Researcher: The target is a DUF4286 family protein from Cyclonatronum, possibly a single domain of it.

Its sequence is: MHLYVVSIHIQKAAESRWVAWMTETHIPEVLDTGLFHGCRMFRSELQHREGYTTYRMHYTLKSRQAFDTYEKVFAPALRNSAPPEFTGRFTAERDLLEMVEE

The starting nanobody, numbered sequentially like the target, is: QVQLQESGGGLVQPGGSLRLSCAASGRTSNIRLMSWFRQAPGKEREFVAVALLRYGRAFYADSVQGRFTVSRDDAKNTVYLQMNSLKPEDTAVYYCAIQFRDQGPDDYDYWGQGTQVTVSS

What is the site like?

Modeller: It is mostly helical, with an acidic stretch around the target's Glu29 and Asp32, a hydrophobic patch around Phe74, and adjoining loops. All structures and binding effects here are computed, not measured. Each design is compared with the template, the best so far.

Researcher: What do L52F and Y55F do in CDR2?

Modeller: The pair is computed to be strongly unfavorable. Leu52 rests on the target's Thr33 and Phe74, and Tyr55 on its Pro28, Glu29 and Asp32, but the variant has no reliable pose. Extra bulk or the missing hydroxyl could be responsible.

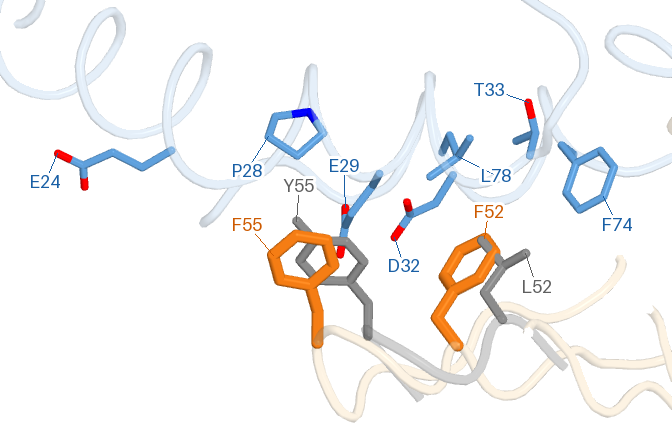
L52F and Y55F near target Pro28, Asp32 and Phe74, with old side chains gray, new ones orange and target residues blue. The close-ups each come from a single predicted structure, whose polar contacts are dashed; a bond that most other predictions lack is treated as absent in the text.

Researcher: And Y55F with R57S, also in CDR2?

Modeller: This is computed to be favorable and becomes the template. Phe55 keeps the tyrosine's packing, while Ser57 replaces a salt bridge to target Glu29 with a hydrogen bond. Neither edit can take sole credit, but the earlier loss now points toward L52F.

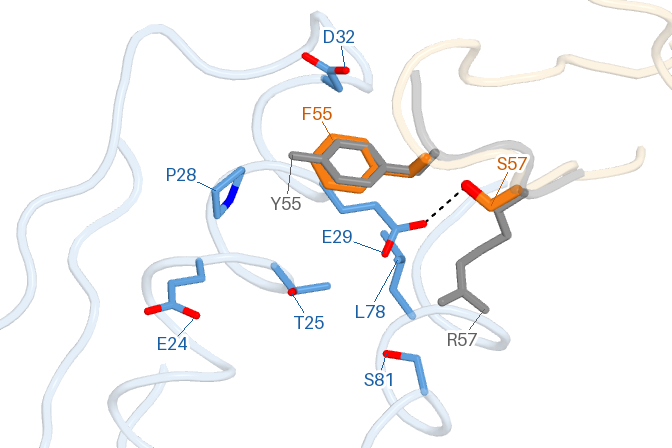
Y55F and R57S beside target Pro28, Glu29 and Asp32.

Researcher: What about F59K in CDR2 with D106W in CDR3?

Modeller: Together they are computed to be very unfavorable, with no dependable pose. Asp106 has no steady contact, whereas Phe59 covers the target's Val73, Phe74, Ala77 and Leu78. Putting a charge on that hydrophobic patch is the likelier problem.

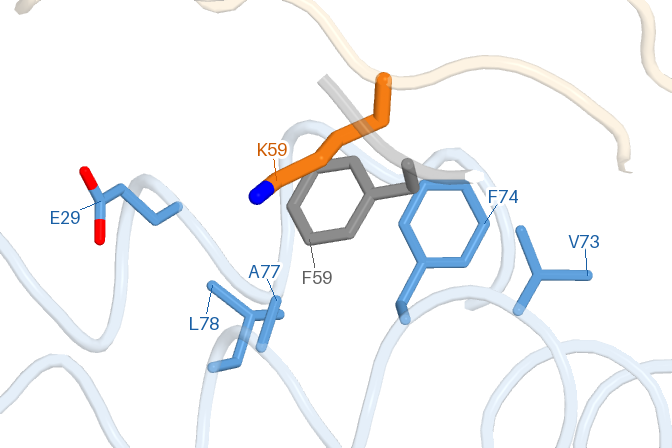
F59K near target Val73, Phe74, Ala77 and Leu78.

Researcher: How does L52Y fare alone?

Modeller: It is computed to be highly unfavorable. Leu52 nestles against target Asp32 and Thr33 in the template, and tyrosine leaves the pose uncertain. An aromatic ring probably does not fit.

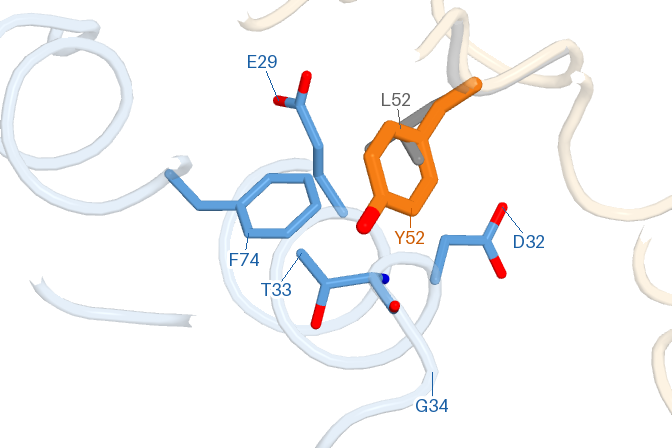
L52Y laid onto the template's pose near target Asp32 and Thr33.

Researcher: And F55P?

Modeller: Proline is computed to be strongly unfavorable, and no convincing complex emerges. It removes the ring lying across target Pro28, Glu29 and Asp32, and may also distort CDR2.

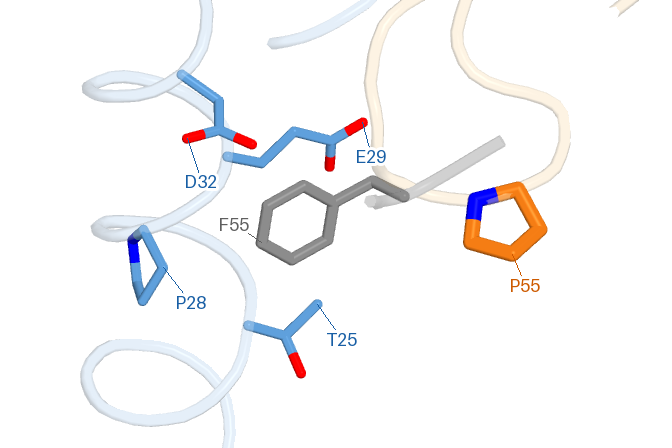
F55P laid onto the template's pose near target Pro28, Glu29 and Asp32.

Researcher: What happens with L33R in CDR1 and Q99T in CDR3?

Modeller: The design is computed to be favorable, so both edits carry forward. Leu33 only grazes target Asp32 and Thr33, but Arg33 hydrogen-bonds to both backbones and packs on Thr33. Thr99 loses glutamine's faint contact with target Gly34. The binder's Arg32 also leaves Gly34, and its Arg101 loses a salt bridge to Asp32. Arg33 plausibly outweighs these losses, though it is not isolated.

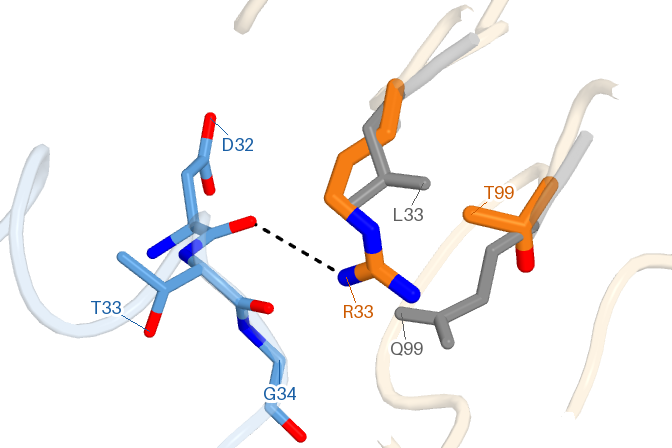
L33R and Q99T near target Asp32, Thr33 and Gly34.

Researcher: What if R33E reverses that charge?

Modeller: The reversal is computed to be very unfavorable. Glu33 merely brushes the target and Leu52 leaves target Asp32, although Arg32 gains a bond to that residue's backbone. Glutamate cannot donate arginine's hydrogen bonds and brings negative charge to an acidic surface, which likely explains the loss.

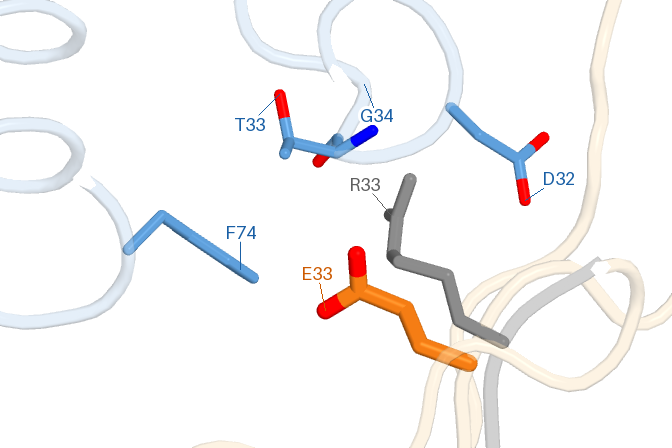
R33E near target Asp32, Thr33 and Phe74.

Researcher: How about S57A with D102K in CDR3?

Modeller: That combination is computed to be sharply unfavorable, with Ser57's hydrogen bond to target Glu29 gone. Asp102's backbone bond to target Lys62 also disappears, and Lys102 only skims Gly34. Either loss could matter, and added Phe59 packing on Val73 does not compensate.

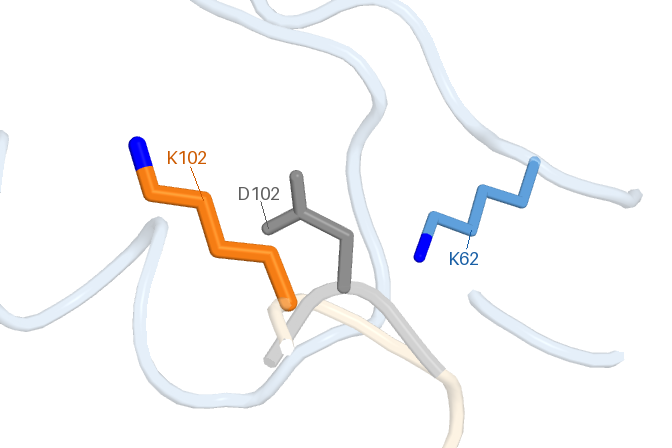
D102K near target Lys62.

Researcher: And P105F in CDR3?

Modeller: This edit is computed to be favorable and joins the template. Proline packs only on target Leu35, while phenylalanine also reaches Thr69 and Phe74. Unlike proline, it has a backbone NH, and a backbone hydrogen bond forms with target Gly34. The binder's Leu52, Phe59 and framework Asp62 gain packing on Glu29, Val73 and Lys72 respectively, suggesting a closer overall fit.

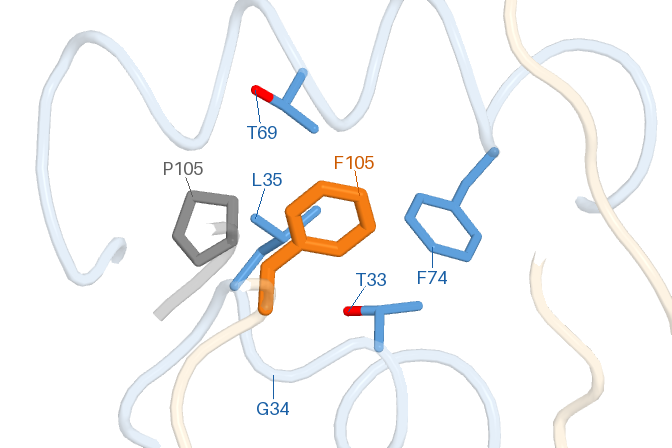
P105F among target Gly34, Leu35, Thr69 and Phe74.

Researcher: What does R54L do in CDR2?

Modeller: Leucine is computed to be strongly unfavorable. It exchanges Arg54's salt bridge to target Asp32 for packing on Pro28 and Asp32, while Leu52 loses Glu29 and Thr33. Nonpolar contact seems a poor substitute for the charge pair.

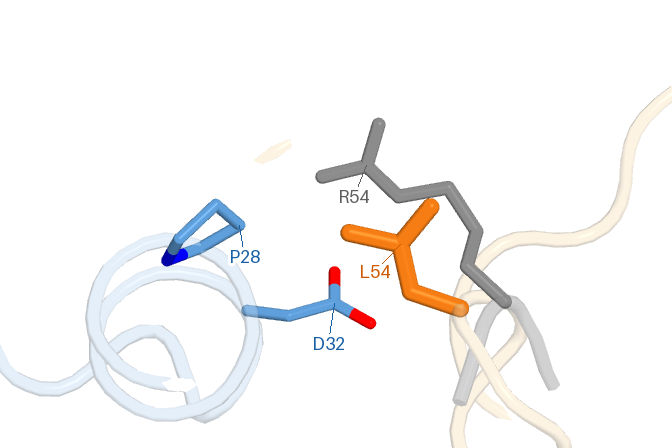
R54L beside target Pro28 and Asp32.

Researcher: What about R32S in CDR1 with G104D in CDR3?

Modeller: They are computed to be about neutral, and the template stays. Ser32 gives up arginine's salt bridge to target Asp32, and Leu52 loses Glu29. Where glycine hardly made contact, Asp104 forms a salt bridge with target Lys62, so the effects may cancel.

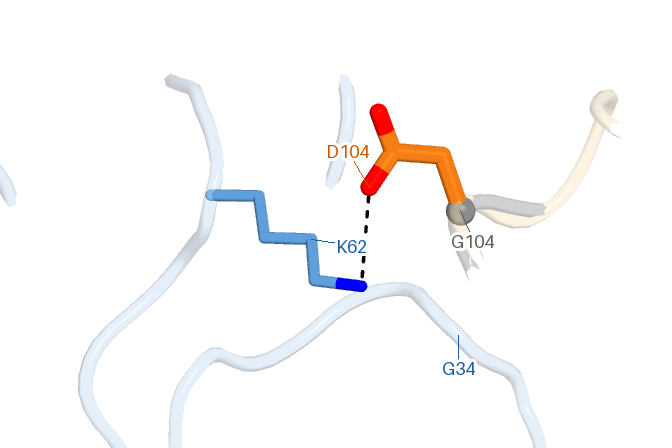
G104D near target Gly34 and Lys62.

Researcher: And L52D with F59V?

Modeller: These are computed to be highly unfavorable, leaving no trustworthy pose. Aspartate replaces a leucine packed against the target's acidic Glu29 and Asp32, and valine offers the hydrophobic patch less surface than Phe59. Either could be damaging.

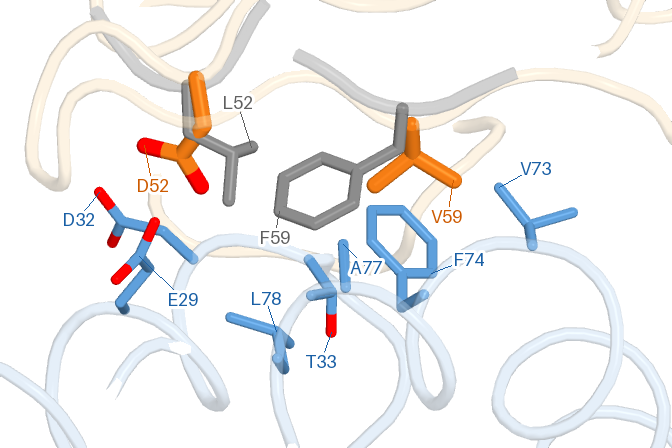
L52D and F59V laid onto the template's pose near target Glu29, Asp32 and Phe74.

Researcher: How do R32L and R33H fare in CDR1?

Modeller: The pair is computed to be very unfavorable. Leu32 packs on target Asp32 without the salt bridge, and His33 contacts Thr33 but loses the bond to Asp32's backbone. Leu52 and Phe59 also shed packing. Arg101 regains its bridge to Asp32, apparently too little to replace two arginines.

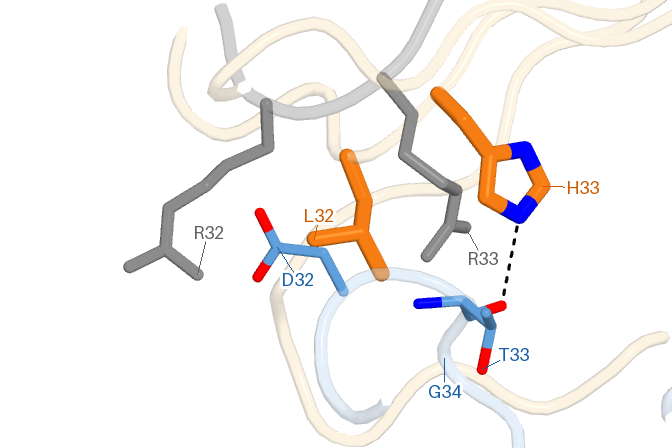
R32L and R33H near target Asp32 and Thr33.

Researcher: What about R54I with F55Y?

Modeller: This design is computed to be unfavorable. Ile54 makes no lasting contact, so the salt bridge goes, and Leu52 loses target Asp32 and Thr33. Tyr55 adds hydrogen bonds to Asp32 and Pro28's backbone but lacks phenylalanine's packing on Thr25. The extra bonds seem not to cover the losses.

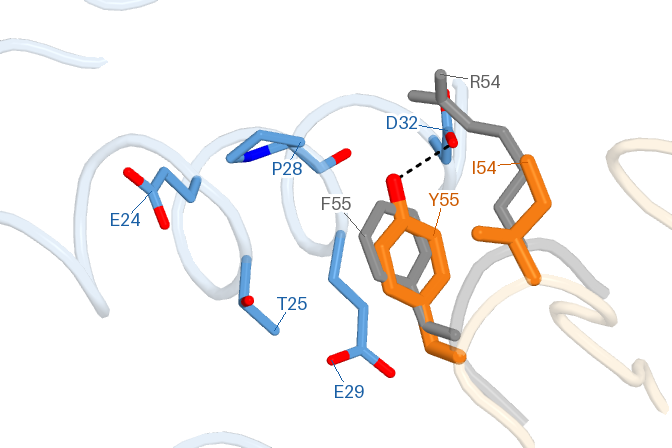
R54I and F55Y near target Thr25, Pro28 and Asp32.

Researcher: And R54D alone?

Modeller: Aspartate is computed to be unfavorable. It puts a like charge beside target Asp32 where arginine had a salt bridge, and Leu52 loses Glu29. The contacts do not explain why leucine fares worse still.

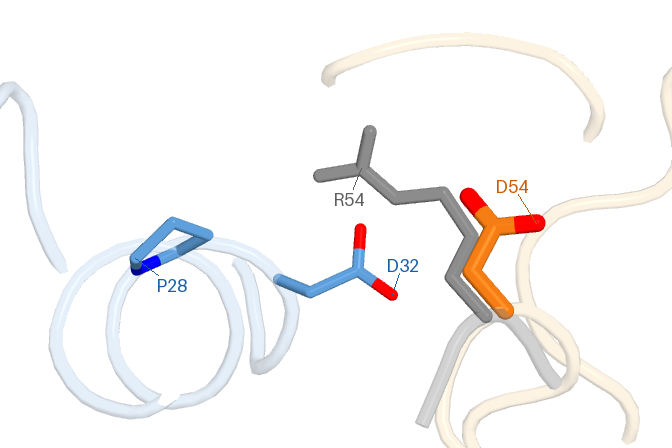
R54D near target Pro28 and Asp32.

Researcher: What does R54Y do?

Modeller: It too is computed to be unfavorable. Tyrosine finds no steady partner, while Leu52 loses target Glu29 and Phe59 loses Val73. The missing bridge to Asp32 is a plausible shared cost at this position.

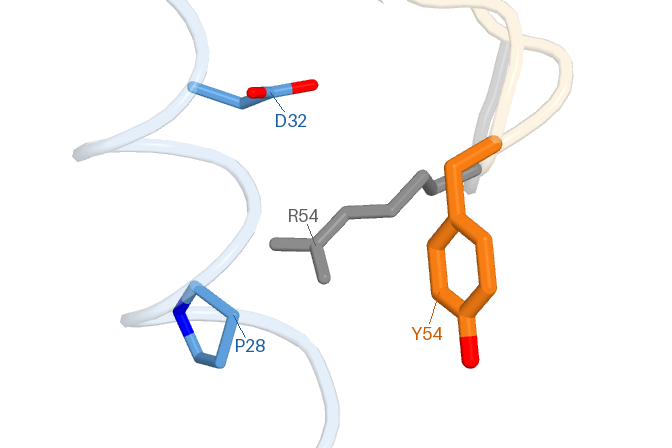
R54Y near target Pro28 and Asp32.

Researcher: How about F55W with G104Y?

Modeller: The outcome is computed to be essentially neutral, so neither is kept. Trp55 preserves phenylalanine's packing and adds a hydrogen bond to target Asp32. Tyr104 packs on target Leu35, Lys62 and Ala66, far beyond glycine's faint touch, and Asp102 gains a salt bridge to Lys62. Losing Arg54's bridge and Leu52's contact with Glu29 may offset those gains.

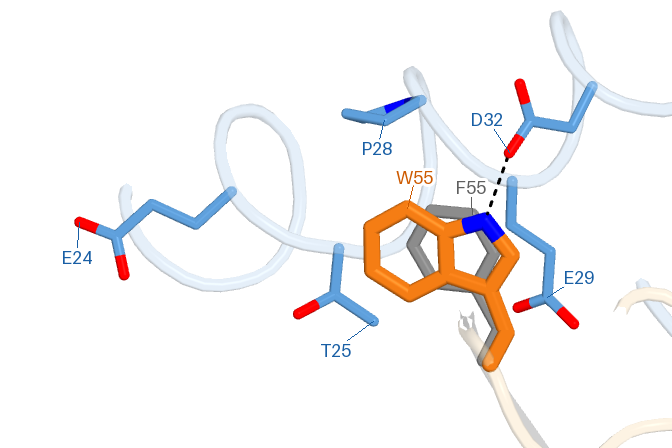
F55W near target Thr25, Pro28, Glu29 and Asp32.

Researcher: And R54M with S57E?

Modeller: The combination is computed to be strongly unfavorable, and the pose becomes unreliable. Methionine cannot form Arg54's salt bridge to target Asp32, and glutamate may repel Glu29, Ser57's hydrogen-bond partner. Their effects cannot be separated.

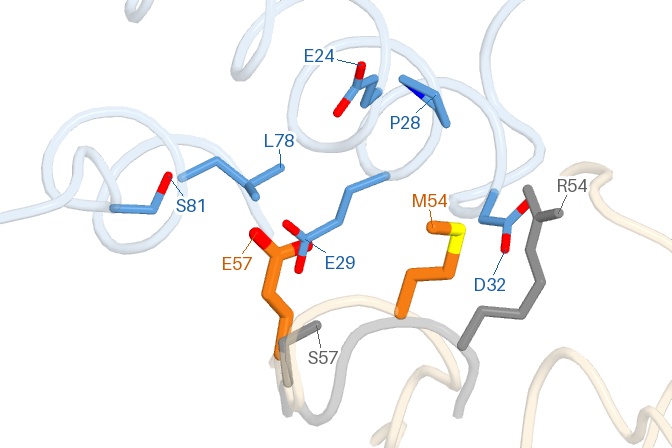
R54M and S57E laid onto the template's pose near target Glu29 and Asp32.

Researcher: Which design is best overall?

Modeller: The one carrying L33R, Y55F, R57S, Q99T and P105F. It is computed to be far more favorable than the start, with a confidently predicted interface.

Its sequence is: QVQLQESGGGLVQPGGSLRLSCAASGRTSNIRRMSWFRQAPGKEREFVAVALLRFGSAFYADSVQGRFTVSRDDAKNTVYLQMNSLKPEDTAVYYCAITFRDQGFDDYDYWGQGTQVTVSS

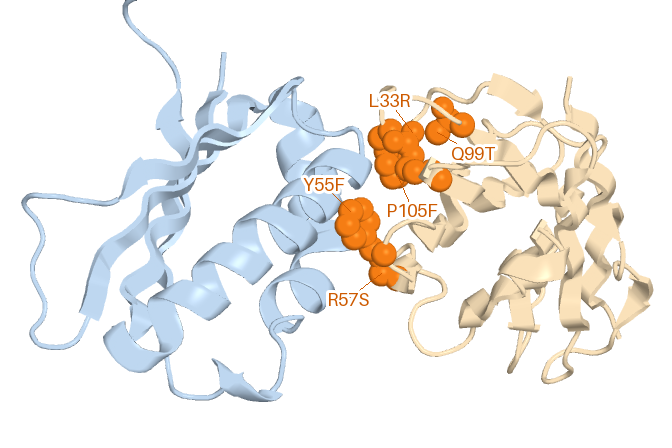
The final complex, with the target pale blue, the binder pale orange and side chains that differ from the start as orange spheres.

Researcher: What does this target want from a binder?

Modeller: Around its Asp32, the predictions favor arginines at binder position 33 for backbone hydrogen bonds and at 54 for a salt bridge. Arg32 adds another bridge, though it can be exchanged for serine alongside G104D. Along the same helix, they favor leucine at 52, an aromatic ring at 55 and a small hydrogen-bond donor, serine, at 57.

On the hydrophobic patch, they favor phenylalanine at 59 and 105, supported by framework Phe47 on target Val73 and CDR2 Val50 on Phe74. Position 104 appears more tolerant.

They disfavor acidic residues facing target Glu29 and Asp32, aromatic bulk at 52, proline at 55 and replacing Arg54. Charged or smaller side chains at 59 also look risky, though those appear only in paired edits.